# Side-chain replacements in a minibinder against a UspA domain-containing protein

The target was a UspA domain-containing protein.

Target sequence: MKQWRTIVVGVDGSPGSRKALAWAAAEAATHGTELIVLNVWEHTLLPPAGSVSVSERYVPEQSQRTADELLQVIKEELGEQPAVLVQPVVKQGRPAKVLIEESADADLLVVGERGHGGFAGLVLGSVSQHVSAYAKCAVVVVR

Starting binder sequence: SEDERYALAGLERLPGGWVRAAVFDRETGTYEIYPFLERRRPPEIRRIIRRVLAGEATEEERKELVRYLRRR

This is the structural model for those sequences.
């Protein structure tokens, strides 16, 4: 069955992820589904010892800047008011782990191919490799 | 429960009819950020958004918005 109710695409702003976004948006439009556009940023900037404790009213500025950047990528690739219903989401965590967790509640997970290294045609993105091995739903890697 | 784990940590209006919501995950100590076009959302959600922005929303309305943002 190829009827998708929930499509998640992982986007980090790279050219490969932008291709993945465009592909996923076309697929979501075909199925009349909401497209969840997920960016995962790794939490590497913990508050220093003695800084303000994390609370319900404190939102890290970097997370908000990342959300604004994600919106810009979506506008550039899909337009100011895309026909498909888009829900951008920024989550903190390890990218592969978060994407695999999200796949448990999705019908399709779309990710871009990591850029090619110095080798001809050999591309091994650790995120796409882990997602392909452990996701709880169908995975499309867009080249 | 989901209602006790996640809290609405912020909501702000952005240019172009966008809204940005922040949801705090009490278990991991991390945030989920949800920017979205307000006009594309169900009428009851749009109403809750307006009430949150006006400082008039009840705790139950804030919980409903979080549940909506996190549903899949």

All structures and effects on binding were computed predictions, not measurements.

## 1. p.Pro35Phe/p.Arg72Leu

The binder replacements p.Pro35Phe/p.Arg72Leu were predicted to destabilize the complex greatly. Pro35, in the third strand, had rested against target Leu71 and Pro88, while loop residue Arg72 lay against target Thr6, Ile36 and Asp105. The variant could not be placed reliably, so neither ring crowding nor lost charge could be singled out. The starting design was kept.

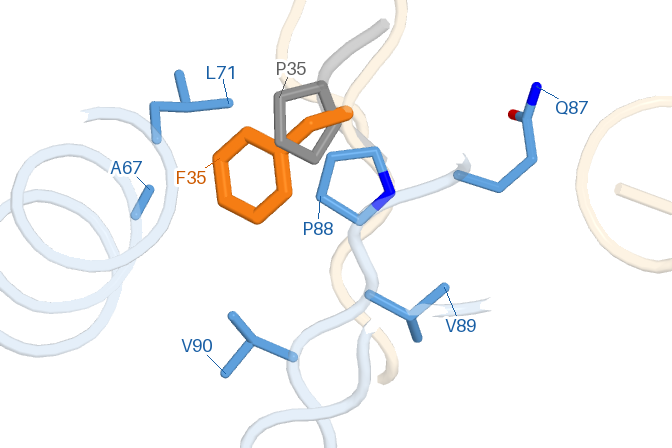
Binder p.Pro35Phe near target Leu71 and Pro88, with the old side chain gray, the new one orange and target residues blue. Here and below, any dashes link polar atoms that lie close in one sampled model; the discussion ignores those that don't recur across predictions.

## 2. p.Gly29Asn

A large destabilization was predicted for p.Gly29Asn, which was discarded. Gly29, in the binder's third strand, had no lasting target contact, and the variant's placement was uncertain, so contacts offered no explanation. Glycine may have allowed a backbone shape less accessible to asparagine.

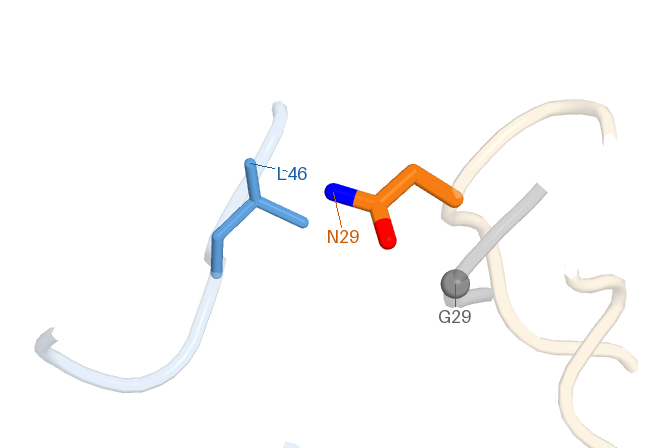
Binder p.Gly29Asn beside target Leu46.

## 3. p.Arg41Leu

The loop replacement p.Arg41Leu was predicted to destabilize the complex and was dropped. Arg41 had formed a salt bridge with target Glu34, leaned on target Leu85 and hydrogen-bonded to the backbone of target Val86. Leucine's contacts were unresolved, but its inability to make either polar interaction probably mattered.

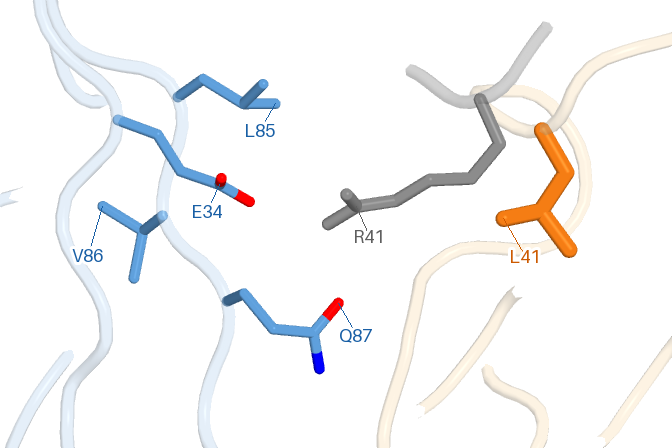
Binder p.Arg41Leu with target Glu34, Leu85 and Val86.

## 4. p.Arg26Phe/p.Leu69Lys

Together, p.Arg26Phe/p.Leu69Lys were predicted to destabilize the complex severely, and neither was kept. Loop residue Arg26 had no regular target partner, and Leu69, in the second helix, only grazed target Gln87. These sparse contacts did not explain the loss, and the variant gave no dependable arrangement to inspect.

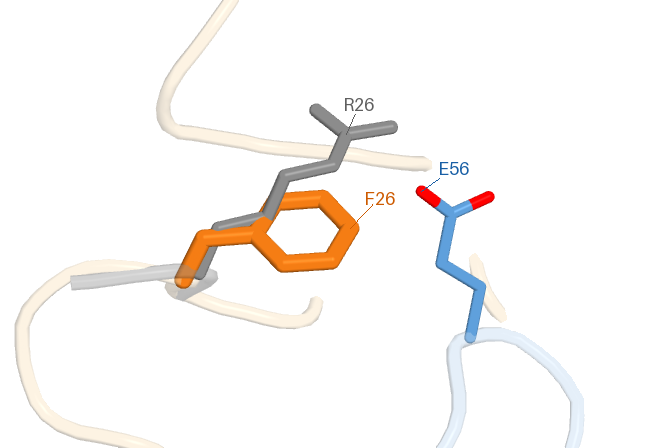
Binder p.Arg26Phe near target Glu56, overlaid on the earlier design's pose.

## 5. p.Ala9Phe/p.Arg41Phe

With p.Ala9Phe/p.Arg41Phe, the complex was predicted to be strongly destabilized, so the starting design stayed. Ala9, in the first strand, had brushed target Glu56, Arg57 and Val59. Neither new ring could be located with confidence. Like leucine, Phe41 could not form the salt bridge to target Glu34, although added bulk at position 9 may also have hurt.

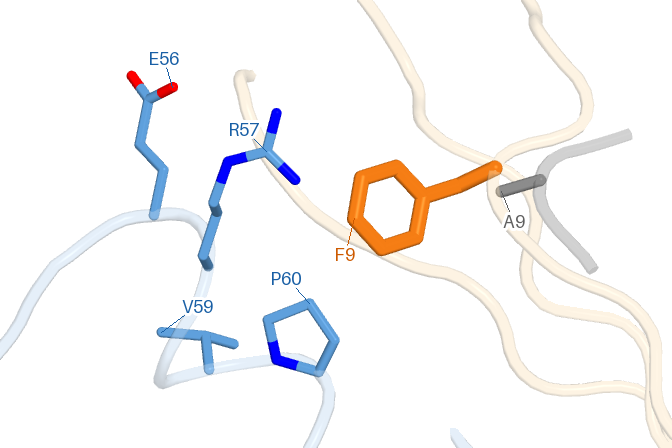
Binder p.Ala9Phe with target Glu56, Arg57 and Val59.

## 6. p.Tyr31Leu

Predicted to destabilize the complex, p.Tyr31Leu was set aside. Tyr31, in the third strand, had covered target Val59 and Pro60 and made a backbone hydrogen bond to target Gln92. The new contacts were uncertain, but leucine may have covered this nonpolar patch less well than a broad aromatic ring.

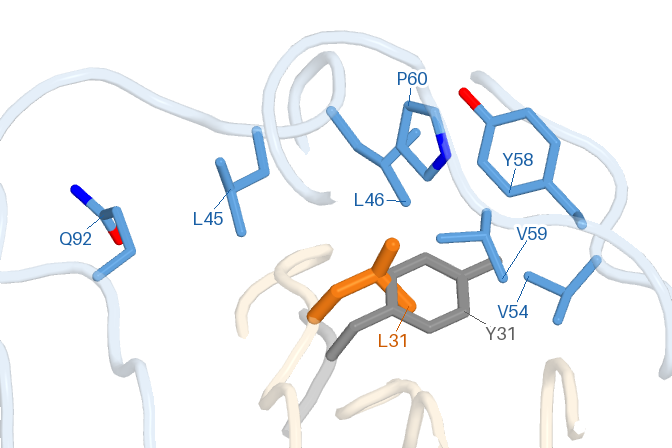
Binder p.Tyr31Leu among target Val59, Pro60 and Gln92.

## 7. p.Glu32Tyr

The third-strand replacement p.Glu32Tyr was predicted to destabilize the complex sharply and was rejected. Glu32 had lain along target Lys91 and formed a salt bridge with it. No trustworthy placement emerged for the variant, but losing the negative charge opposite that lysine was a plausible cause.

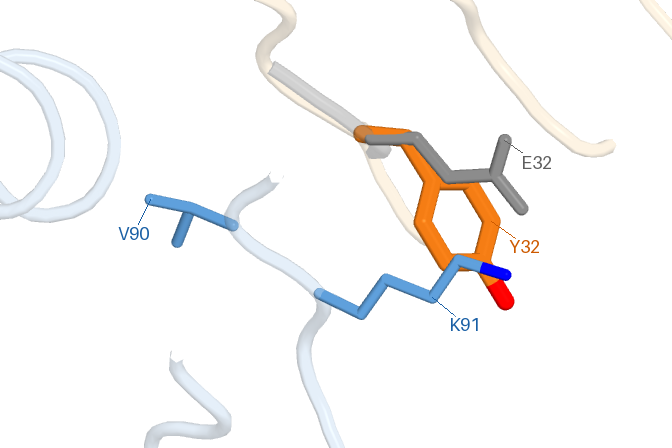
Binder p.Glu32Tyr by target Val90 and Lys91, overlaid on the earlier design's pose.

## 8. p.Trp18Val

For p.Trp18Val, the prediction was a major destabilization, and tryptophan was retained. From the second strand, Trp18 had pressed against Leu71 in a target helix. Valine is also hydrophobic but was probably too short to fill that space, though its position remained unsettled.

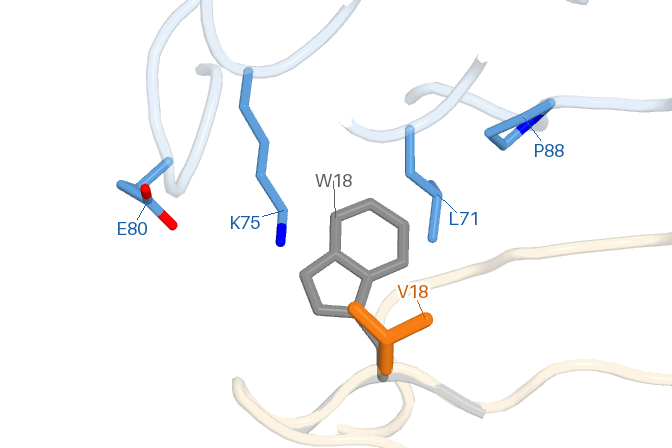
Binder p.Trp18Val near target Leu71 and Pro88, overlaid on the earlier design's pose.

## 9. p.Arg40Tyr

The loop replacement p.Arg40Tyr was predicted to destabilize the complex greatly, leaving the starting sequence as the best design so far. Arg40 had hydrogen-bonded to the backbone of target Pro82 and Ala83 and rested on target Leu85. Tyrosine, which could not be placed securely, presumably failed to match arginine's ability to donate hydrogen bonds to neighboring carbonyls.

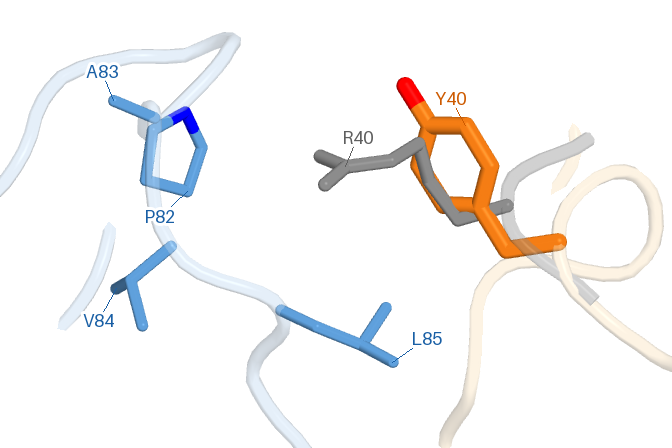
Binder p.Arg40Tyr with target Pro82, Ala83 and Leu85.

## 10. p.Thr30Asn/p.Tyr31Phe

The third-strand pair p.Thr30Asn/p.Tyr31Phe was predicted to stabilize the complex and gave the new best design so far. Asn30 lay against target Gln92, as threonine had. Phe31 kept the contacts with target Val59 and Pro60 and added target Tyr58, although the backbone hydrogen bond to target Gln92 was gone.

Read alongside the leucine trial, this suggested that the patch suited an aromatic ring and did not need the hydroxyl. Neither replacement was tested alone, so the credit could not be divided.

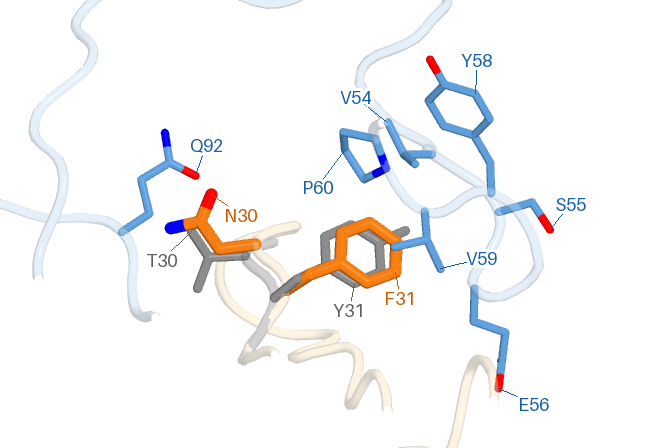
Binder p.Thr30Asn/p.Tyr31Phe with target Tyr58, Val59, Pro60 and Gln92.

## 11. p.Glu56Thr

Predicted stability was essentially unchanged by p.Glu56Thr in a binder loop, and it was not adopted. Neither glutamate nor threonine engaged the target consistently, which probably explained the tolerance.

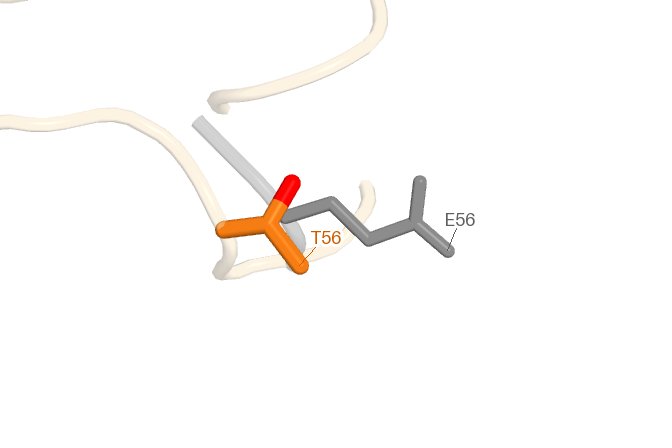
Binder p.Glu56Thr, with no target residue near enough to draw.

## 12. p.Arg20Gln/p.Ile33Asn

Severe destabilization was predicted for p.Arg20Gln/p.Ile33Asn, and both were dropped. Arg20, in the second strand, had made a hydrogen bond to target Gln64 and a salt bridge with target Asp68. Ile33, in the third, had nestled against target Ser63 and Ala67 while pairing its backbone with target Val90. The variant's arrangement was unclear; removing the charge, burying a polar amide, or both could have been responsible.

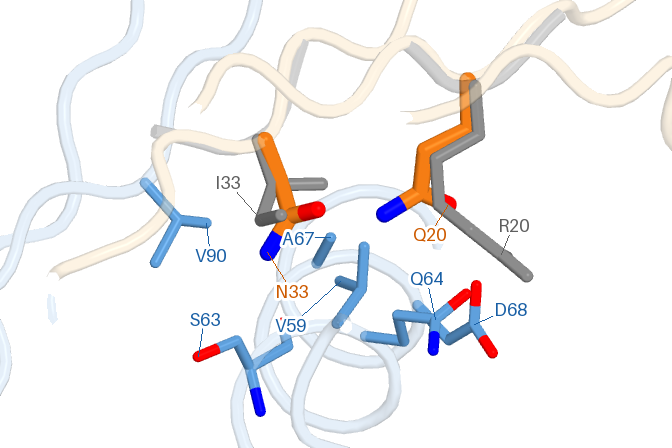
Binder p.Arg20Gln/p.Ile33Asn near target Gln64, Ala67, Asp68 and Val90, overlaid on the earlier design's pose.

## 13. p.Glu32Gln/p.Arg40Phe

Combining p.Glu32Gln/p.Arg40Phe was predicted to destabilize the complex heavily, and the pair went no further. Although the new contacts were unknown, neutral glutamine could not keep the salt bridge to target Lys91, nor could a phenyl ring keep the hydrogen bonds to target Pro82 and Ala83. Both likely costs echoed the earlier tyrosine replacements at these positions.

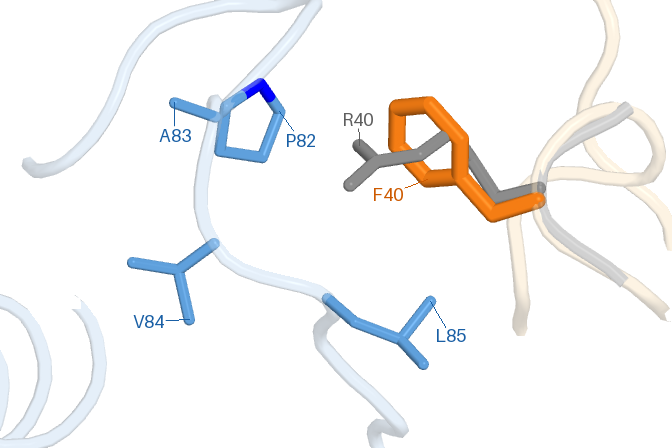
Binder p.Arg40Phe by target Pro82, Ala83 and Leu85, overlaid on the earlier design's pose.

## 14. p.Thr28Lys/p.Pro35Leu

Together, p.Thr28Lys/p.Pro35Leu were predicted to stabilize the complex greatly, and both were carried forward. Loop residue Thr28 had lacked a stable partner, whereas Lys28 formed a salt bridge with target Glu101. Leu35 preserved proline's packing against target Ala67, Leu71 and Pro88, but exchanged a backbone hydrogen bond to target Gln87 for one with the backbone of target Pro88. Binder Trp18 also gained contact with that proline.

Unlike proline, leucine has a backbone NH to donate, which may have extended the pairing with the target strand. Either this or the new salt bridge could have driven the gain.

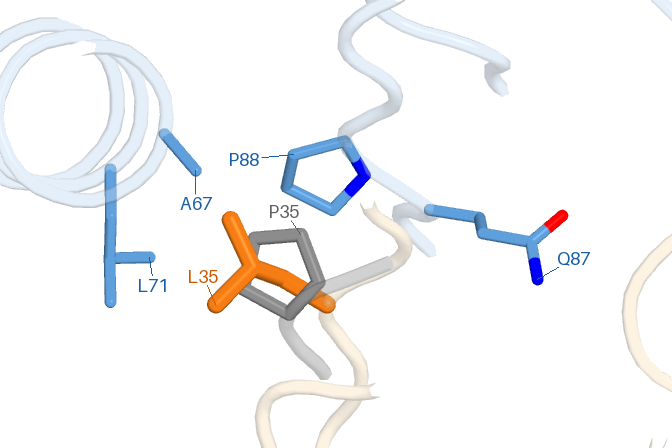
Binder p.Pro35Leu with target Ala67, Leu71, Gln87 and Pro88.

## 15. p.Leu37Tyr/p.Arg72Asn

The pair p.Leu37Tyr/p.Arg72Asn was predicted to destabilize the complex strongly and was discarded. Leu37, in the third strand, had touched target Gln81, but tyrosine found no lasting partner. Arg72, despite sitting near the like charge of target Lys91, had formed a salt bridge with target Glu102 and lain against target Ile36 and Asp105. Asn72 merely skimmed the surface.

Binder Arg39 and Arg40 also lost hydrogen bonds to target Gln81 and Ala83, respectively, suggesting that the disturbance spread into their loop.

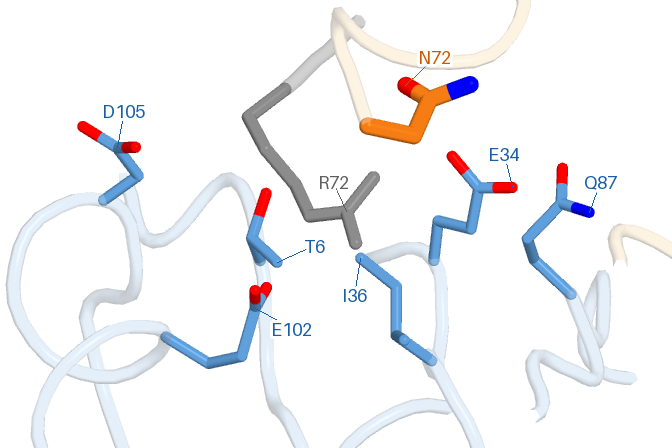
Binder p.Arg72Asn with target Ile36, Glu102 and Asp105.

## 16. p.Leu14Met

In the first strand, p.Leu14Met left predicted stability about the same and was not kept. Leucine had only grazed target Asp68 and Leu71, while methionine settled against target Ala67 and Leu71. Meanwhile, binder Arg20 shifted its hydrogen bond from target Gln64 to Ser63 and lost its salt bridge with target Asp68. The gains and losses may have cancelled.

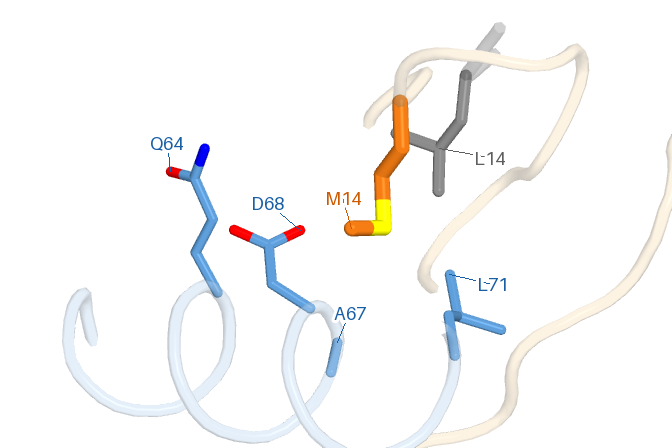
Binder p.Leu14Met with target Ala67, Asp68 and Leu71.

## 17. p.Ile49Val

The replacement p.Ile49Val was predicted to stabilize the complex and joined the best design so far. Neither side chain, in the binder's first helix, made persistent target contact, so the interface did not explain the gain. A subtle change in the binder's own packing was one possibility.

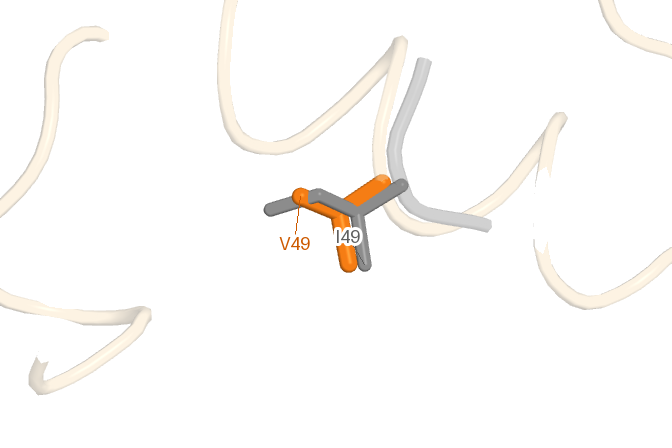
Binder p.Ile49Val, with no target residue close enough to show.

## 18. p.Glu12Ser/p.Leu35Val

Little change in stability was predicted for p.Glu12Ser/p.Leu35Val, so neither was adopted. In the first strand, Ser12 gave up glutamate's faint contact with target Gln64. Val35 no longer reached target Ala67, but retained the packing against target Leu71 and Pro88 and the backbone bond to the latter. Binder Trp18 gained contacts with target Glu80 and Pro82, while binder Phe31 lost target Val54. In this combination, a smaller aliphatic residue at position 35 appeared sufficient.

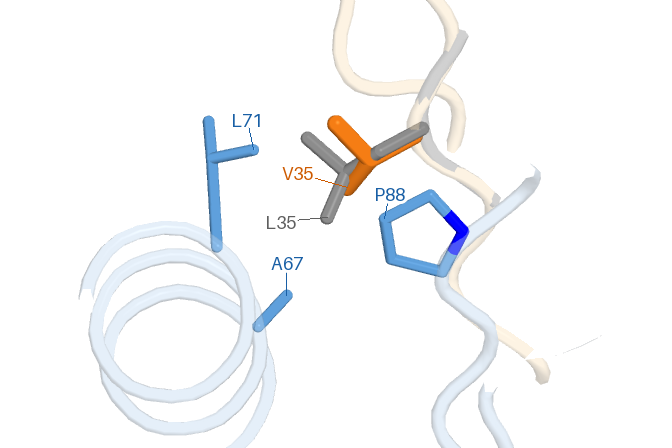
Binder p.Leu35Val with target Ala67, Leu71 and Pro88.

## The final design and what the predictions favored

The best design overall carried p.Thr28Lys/p.Thr30Asn/p.Tyr31Phe/p.Pro35Leu/p.Ile49Val. Its interface was modelled with confidence, and its complex was predicted to be far more stable than the starting one.

Final binder sequence: SEDERYALAGLERLPGGWVRAAVFDREKGNFEIYLFLERRRPPEIRRIVRRVLAGEATEEERKELVRYLRRR

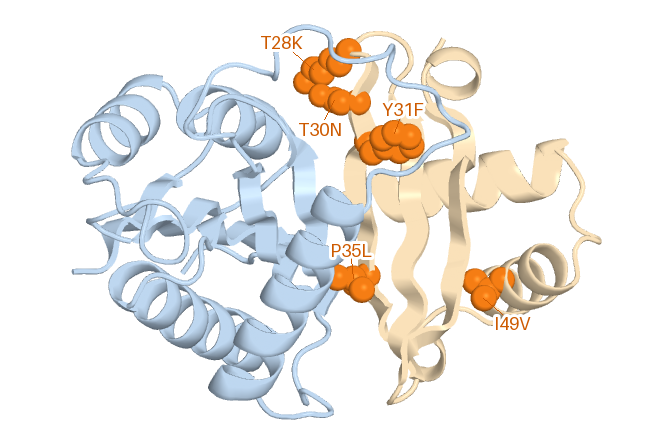
The whole final complex, with the target pale blue, the binder pale orange and side chains that differ from the start as orange spheres.

The predictions favored a binder strand that paired its backbone with target Val90 and Pro88 through positions 33 and 35. Around it they favored nonpolar side chains: isoleucine at 33, leucine or valine at 35, a bulky tryptophan at 18 against target Leu71, and an aromatic ring at 31 over target Val59 and Pro60.

They also favored complementary polar groups, with binder Glu32 facing target Lys91, binder Arg41 facing target Glu34, and binder Arg40 bonding to the backbone of target Pro82 and Ala83. Positive charges at binder positions 20, 28 and 72 appeared to suit target Asp68, Glu101 and Glu102, respectively, though that evidence came from paired replacements.

The predictions argued against trading these charges for neutral or hydrophobic groups, or the rings at 18 and 31 for aliphatic side chains. They also favored keeping binder Gly29, since a lack of target contact did not make a position safe to change.